Shaping a minibinder against a Spirochaetota cupin

The starting design is an 89-residue minibinder that rests its third helix and its C-terminal loop against a cupin from Spirochaetota. All structures and binding outcomes here are computed, not measured.

Target sequence: MARFFFGESEIEREILDAGALSRKIKAHGEKSMIVEVFFSKNAIGAFHSHPHEQLTYCLEGSFDFALGKESFRLGPGDSLLIPSGVGHGVLCLAEGRLLDMFSPPREDFLAPRG

Starting binder: RALRLDPAELSEDISWEELVDLFALFFREAARRRGMSDEEADAAVEAIVGGGDPDENAVLLKRVLRRMAEVLEEAEDPDEEVPFYFKEI

Folding the sequences together gives this model.
Amino acid sequence: MARFFFGESEIEREILDAGALSRKIKAHGEKSMIVEVFFSKNAIGAFHSHPHEQLTYCLEGSFDFALGKESFRLGPGDSLLIPSGVGHGVLCLAEGRLLDMFSPPREDFLAPRG
Amino acid sequence: RALRLDPAELSEDISWEELVDLFALFFREAARRRGMSDEEADAAVEAIVGGGDPDENAVLLKRVLRRMAEVLEEAEDPDEEVPFYFKEI
């Protein structure tokens, strides 16, 4: 793959739950990926874990994050490190957007149907 | 009759099974207002609580339950749709 530029106009917004949750895969390469996730108020990112290390940056809004047995409030400009394999989930307190960065890329987001 | 959450229930040593049952009770009410069946609501709860360590998942579950209870209590119309949504992301 030799794609270097991921223009906003070329990126499709994937609806995960109409009116509440959607995402854009902003860029990805061999070793990293950037995903923008859009949340309405009270939307929940279900608790899960993955082997990918994740950094999450709050672009807009307010979020209650669970990370392992701890919790953190994220507002614009805040960042969270989610180590490989650590369980995490999120509750949106005020409509917003998170920028999730993964290493290695979330291949499950890129997989074609079947 | 409005569903209410006693704050002491979340401050006690609640078991995982009890917490999930309590969460499901509140989630069914929010889901009903969205037009979801109890079966759909129960499946959604399973997705929310599935995977990972129950002790760690309990952190999120308690925070969401508390927020759901607040939103349901604040709604003026007992049938008013309240926006609770979830998905793996």
């Amino acid at each position: 793959m030799a794609r270097f530029f991921f223009g906003e106009s070329e990126i499709e917004r994937e609806i995960l739950d109409a009116g509440a949750l959607s995402r854009k895969i902003k860029a990805h390469g061999e070793k990293s990926m950037i995903v923008e996730v859009f949340f309405s108020k009270n939307a929940i990112g279900a608790f899960h874990s993955h082997p990918h290390e994740q950094l999450t940056y709050c672009l807009e809004g307010s979020f209650d994050f669970a990370l392992g047995k701890e919790s953190f409030r994220l507002g614009p400009g805040d960042s969270l490190l989610i180590p490989s394999g650590v369980g995490h989930g999120v509750l949106c307190l005020a409509e917003g957007r998170l920028l999730d960065m993964f290493s290695p890329p979330r291949e499950d987001f890129l997989a074609p149907r079947g | 009759r409005a569903l209410r959450l006693d704050p002491a229930e979340l401050s006690e040593d609640i078991s995982w099974e009890e917490l999930v049952d309590l969460f499901a009770l509140f989630f069914r009410e929010a889901a009903r207002r969205r037009g979801m069946s109890d079966e759909e609501a129960d499946a959604a709860v399973e997705a929310i609580v599935g995977g990972g360590d129950p002790d760690e998942n309990a952190v999120l579950l308690k925070r969401v339950l508390r927020r759901m209870a607040e939103v349901l209590e604040e709604a003026e119309d007992p049938d008013e749709e309240v926006p609770f949504y979830f998905k793996e992301i």

Along the binder's helix, Glu56, Asn57 and Leu60 gather around target Phe47, while Asp55 and Arg63 form salt bridges with target Lys69 and Asp64, respectively. In the binder's tail, Tyr85 and Lys87 pair backbone to backbone with the target at Ile44 and Ala46, and Ile89 lies against target Leu16, Phe39 and Gly45.

Trial 1. Would E56D/K87E tighten or loosen the predicted grip on the target?

Result: Neither, likely. In the helix, Asp56 keeps the glutamate's contacts. In the tail, Glu87 preserves the backbone pairing, reaches target Leu21 and forms a salt bridge with target Arg113. These additions bring no clear benefit, and the start remains the running best.

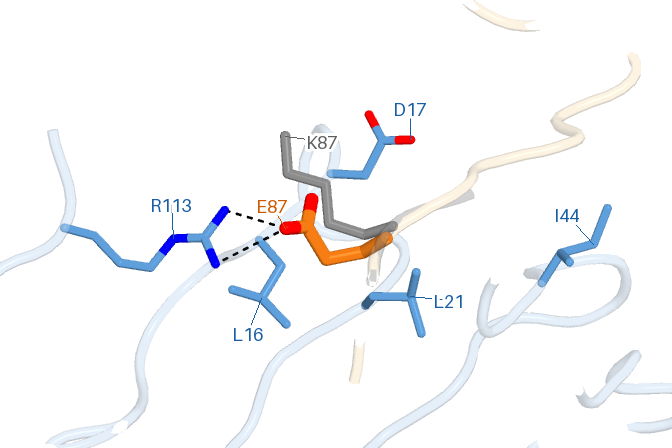
K87E near target Leu16, Leu21, Ile44 and Arg113, with the old side chain gray, the new one orange and target residues blue. These views use one predicted model apiece and draw its polar contacts as dashes; the discussion ignores those that don't recur across predictions.

Trial 2. How would you characterise the binding outcome of N57F?

Result: Predicted binding is essentially unchanged. Phenylalanine meets target Phe47 from the helix, as asparagine does, so an aromatic ring seems to add little here. It is not kept.

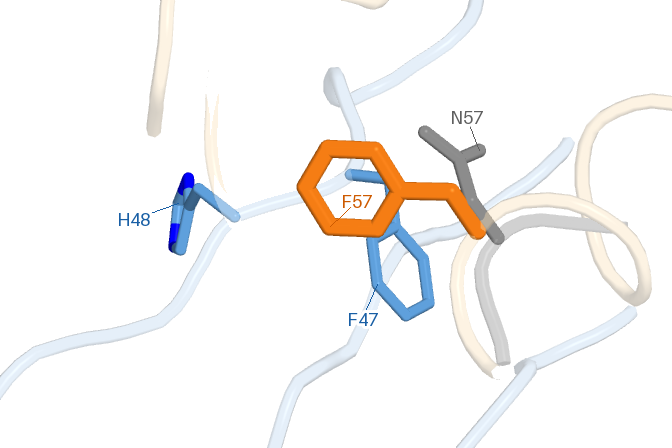
N57F beside target Phe47 and His48.

Trial 3. Would ordering F84R give me a better binder than I have now?

Result: No, a worse one is predicted. Binder Phe84 rests against target Asn42, whereas the arginine variant cannot be placed reliably on the target. A flexible, charged side chain may support the tail less well than the ring.

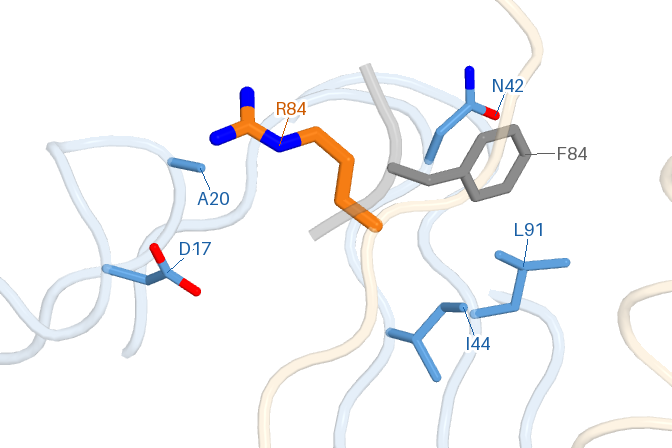
F84R with target Asn42, Ile44 and Leu91.

Trial 4. Would R67M hurt the binder's grip?

Result: Yes, it is expected to weaken binding. From the helix, Arg67 hydrogen-bonds to target Asn42 and touches Leu91, despite the target's positive Lys41 nearby. Methionine leaves the binding pose uncertain, suggesting that the hydrogen bond is worth more than relief from repulsion.

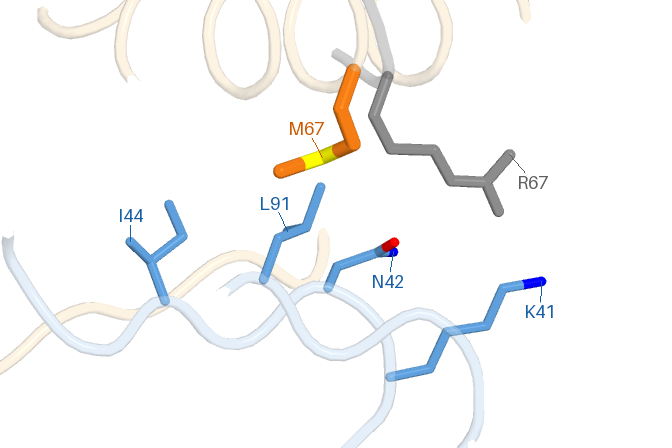
R67M with target Lys41, Asn42 and Leu91.

Trial 5. Would G51A tighten or loosen the modelled grip?

Result: Tighten it greatly, by prediction. Gly51, in the loop before the third helix, has no steady partner, but alanine's methyl group reaches target Phe47. Covering more of that ring, and perhaps stiffening the loop, could explain the gain. G51A is carried forward in the running best.

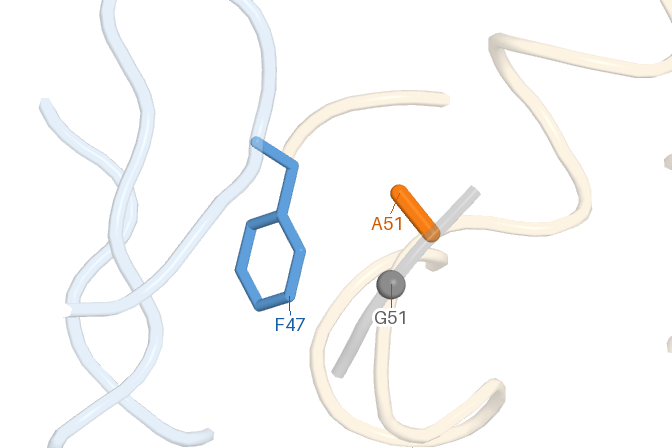
G51A beside target Phe47.

Trial 6. What is the binding outcome of A51I/V71T?

Result: Computed binding is about the same. Ile51 touches target Phe47 as alanine does, and helix position 71 only grazes target Asn42 with either side chain. A methyl group at 51 appears sufficient, and neither mutation is kept.

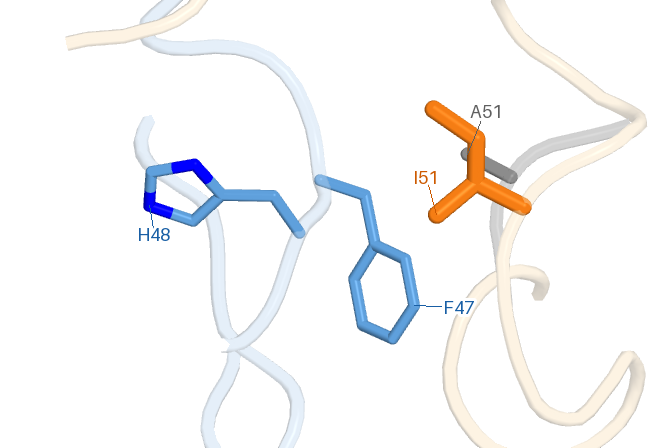
A51I beside target Phe47 and His48.

Trial 7. Would ordering Y85I/F86G give me a better binder?

Result: No, a far worse one is predicted. Ile85 retains the tyrosine's contacts, but Gly86 gives up the ring that lies against target Ile44. Lost nonpolar contact and a floppier tail are plausible causes, though neither mutation is tested alone.

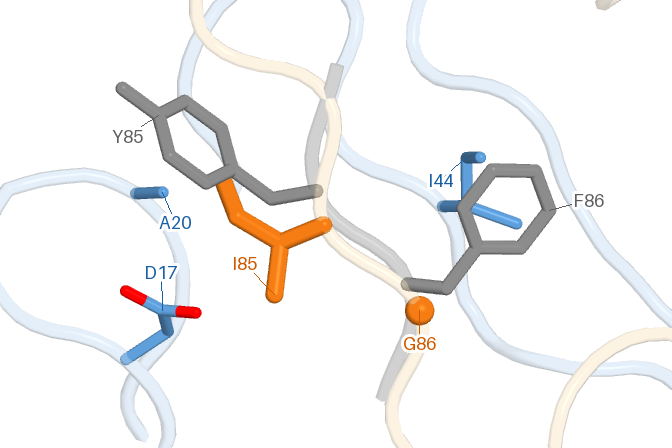
Y85I/F86G with target Asp17, Ala20 and Ile44.

Trial 8. Would the Y85H/I89L variant hurt the grip?

Result: No, it is predicted to improve it. His85 keeps the tyrosine's contacts and adds a hydrogen bond to target Asp17. Leu89 holds the isoleucine's place against target Phe39 and Gly45, also reaches Val37, and gains a backbone hydrogen bond to target Arg106. Either mutation could be responsible, and both join the running best.

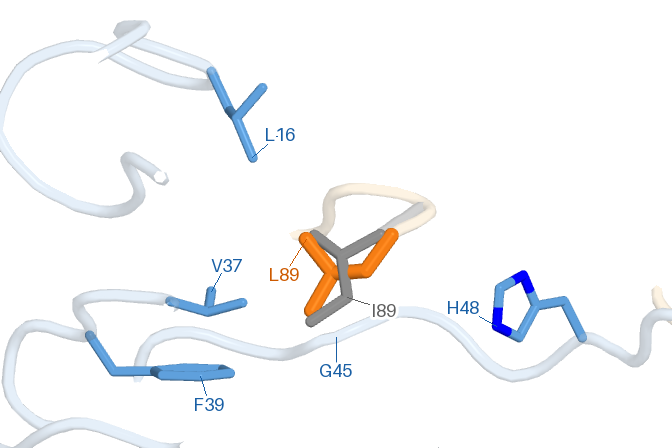
I89L among target Val37, Phe39, Gly45 and His48.

Trial 9. Would E56P/P83N tighten or loosen the grip?

Result: Loosen it sharply, as modelled. Pro56 still meets target Phe47 and Gly68, and loop position 83 still only brushes target Asn42, so the contacts do not explain the loss. Moving proline into a helix and out of a loop may disturb the backbone.

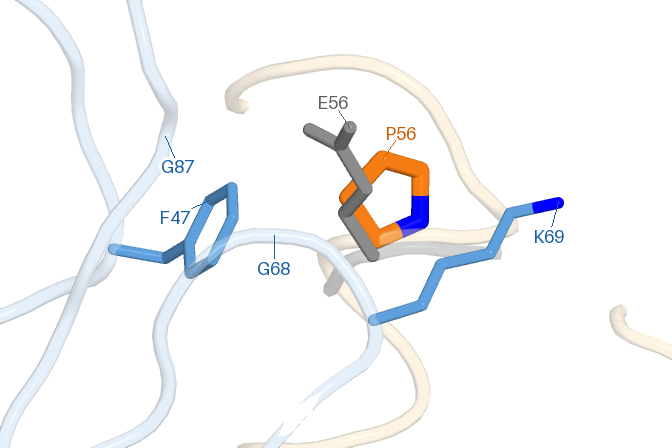
E56P near target Phe47, Gly68 and Lys69.

Trial 10. How would you characterise binding after N57F/F84S?

Result: Predicted binding is severely impaired. In the running best, Asn57 touches target Phe47 and Phe84 touches target Asn42 and Ile44, but the variant finds no dependable pose. Since N57F alone is neutral in trial 2, losing the Phe84 ring is the likelier cause.

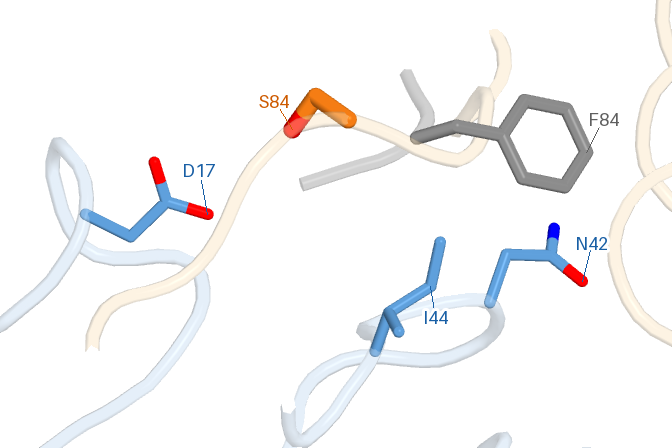
F84S with target Asp17, Asn42 and Ile44.

Trial 11. Would L89E give me a better binder than I have now?

Result: No, a much worse one is expected. Glu89 forms a salt bridge with target Arg23 but abandons the leucine's contacts with target Val37, Phe39 and Gly45, along with its backbone hydrogen bonds. That nonpolar patch probably suits a carboxylate poorly.

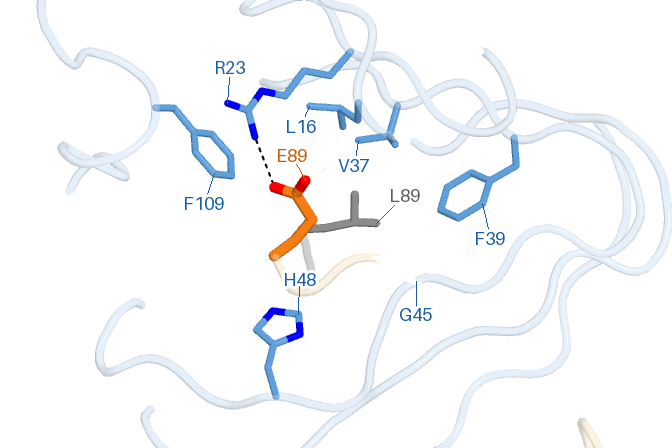
L89E with target Arg23, Val37, Phe39 and Gly45.

Trial 12. Would N57V/R63L hurt the binder's hold on the target?

Result: No, the predicted hold improves. Val57 replaces a polar contact with target Phe47 by a nonpolar one. Leu63 stays against target Asp64, giving up the salt bridge and a hydrogen bond to target Ser71 but escaping the like charge of target Arg73. Either change might help. Meanwhile, binder Glu80 pairs with target Lys41, and binder Glu81 and Pro83 engage target Asn42 as Phe84 loses its contacts. Both mutations enter the running best.

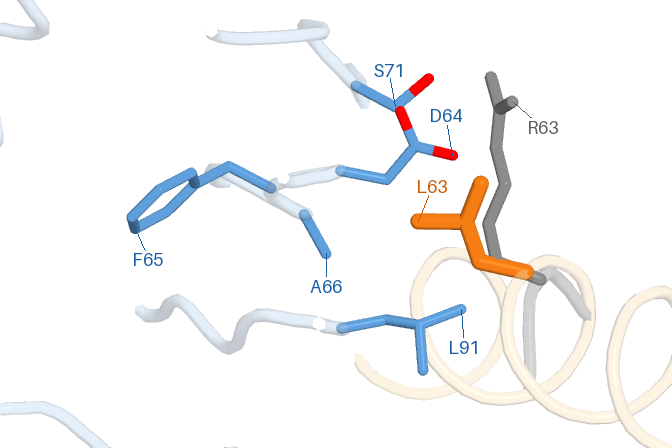
R63L near target Asp64, Ala66 and Ser71.

Trial 13. On this running best, would L89E tighten or loosen the grip?

Result: Loosen it, by prediction. Leu89 nestles among target Leu21, Val37, Phe39 and Gly45, whereas glutamate finds no lasting partner. This supports the idea that the tail needs a hydrophobic anchor.

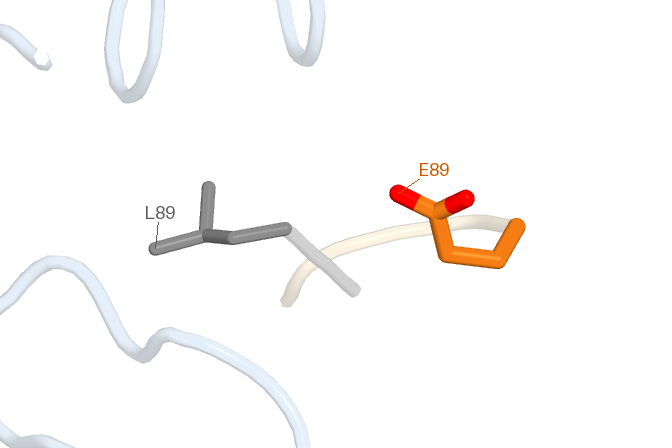
L89E, with the old binder overlaid on the new pose.

Trial 14. What binding outcome follows from V57I/E80V?

Result: Modelled binding is about unchanged. Ile57 keeps the valine's contact with target Phe47. In the loop, Val80 loses the glutamate's bonds to target Lys41 and Asn42, while binder Phe84 returns to target Asn42 and Ile44, possibly compensating. The running best stands.

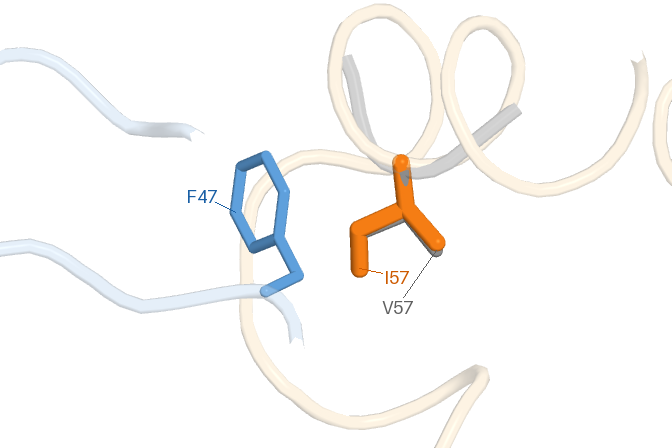
V57I beside target Phe47.

Trial 15. Would ordering V57S/P83L get me a better binder?

Result: No, the prediction is a worse one. Ser57 scarcely reaches target Phe47, and Leu83 has less contact with target Asn42 than proline does. Binder Ala51 and Asp55 also lose target Phe47 and Lys69, respectively. Uncovering Phe47 may contribute, but the mutations' effects cannot be separated.

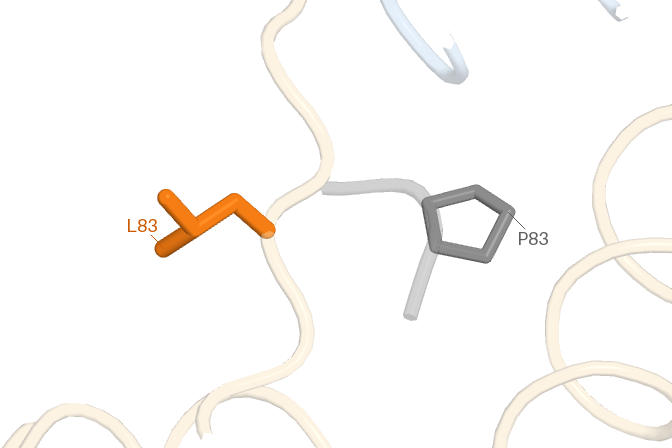
P83L, with the old binder superimposed on the new pose.

Trial 16. Would L63Q/E88A hurt the grip?

Result: Yes, computed binding weakens. Gln63 stays against target Asp64 and adds hydrogen bonds to target Ser71 and the Phe65 backbone. In the tail, Ala88 loses the glutamate's hydrogen bond and close contact with target His48. That loss may outweigh the new bonds, or position 63 may prefer leucine.

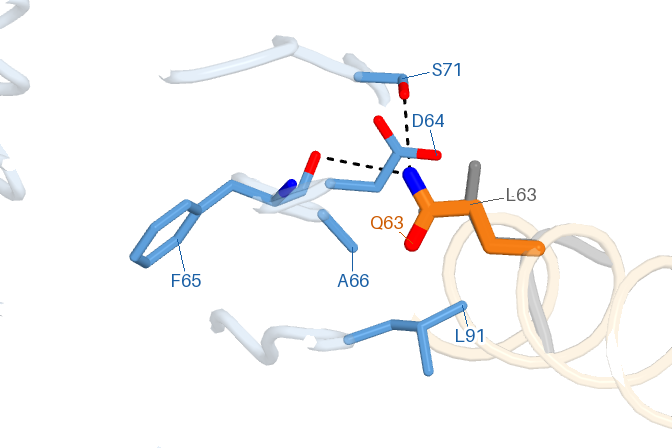
L63Q near target Asp64, Phe65 and Ser71.

Trial 17. Would G52D tighten or loosen the grip?

Result: Loosen it greatly, as predicted. Binder Gly52 only skims target Phe47, and aspartate makes no stable contact. Farther away, binder Glu80, Glu81 and Phe86 lose links to the target. The small local change hardly explains the drop, so the loop may need glycine's flexibility or tolerate charge badly.

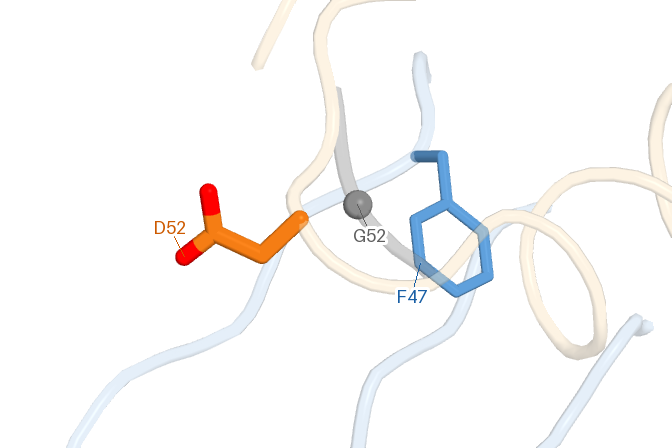
G52D near target Phe47.

The best design overall comes from trial 12 and carries G51A/N57V/R63L/Y85H/I89L. It is predicted to bind far better than the start, with a confidently modelled interface.

Final binder: RALRLDPAELSEDISWEELVDLFALFFREAARRRGMSDEEADAAVEAIVGAGDPDEVAVLLKLVLRRMAEVLEEAEDPDEEVPFHFKEL

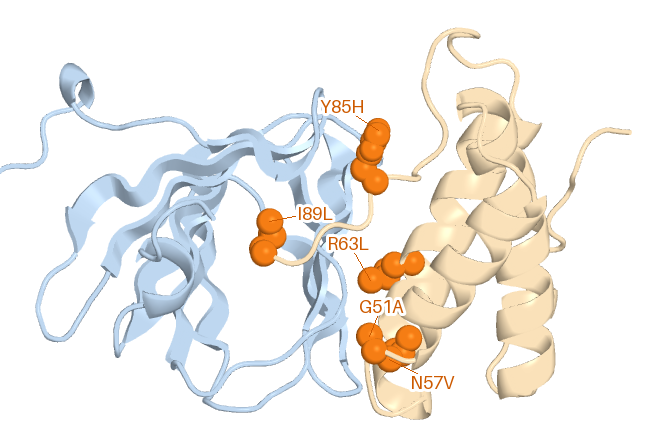
The final complex, with the target pale blue, the binder pale orange and side chains that differ from the start as orange spheres.

The predictions favor a binder that holds two areas of this cupin. Around target Phe47, they favor modest nonpolar side chains: alanine at binder position 51, with Val57 and Leu60 alongside. Extra bulk at 51 or 57 shows no advantage. Farther along the helix, they favor keeping Arg67 by target Asn42, and Leu63 does well when introduced with Val57.

In the tail, they favor backbone pairing with target Ile44 and Ala46, supported by an aromatic Phe86, a polar His85 by target Asp17, Glu88 by target His48, and a hydrophobic Leu89 against target Val37 and Phe39.

They disfavor negative charge at binder positions 52 and 89, and loss of the Phe84 ring, at least in designs where it touches the target. Proline at 56, serine at 57 and glycine at 86 are also suspect, though each appears only alongside another mutation. An added salt bridge or hydrogen bond does not by itself ensure better predicted binding.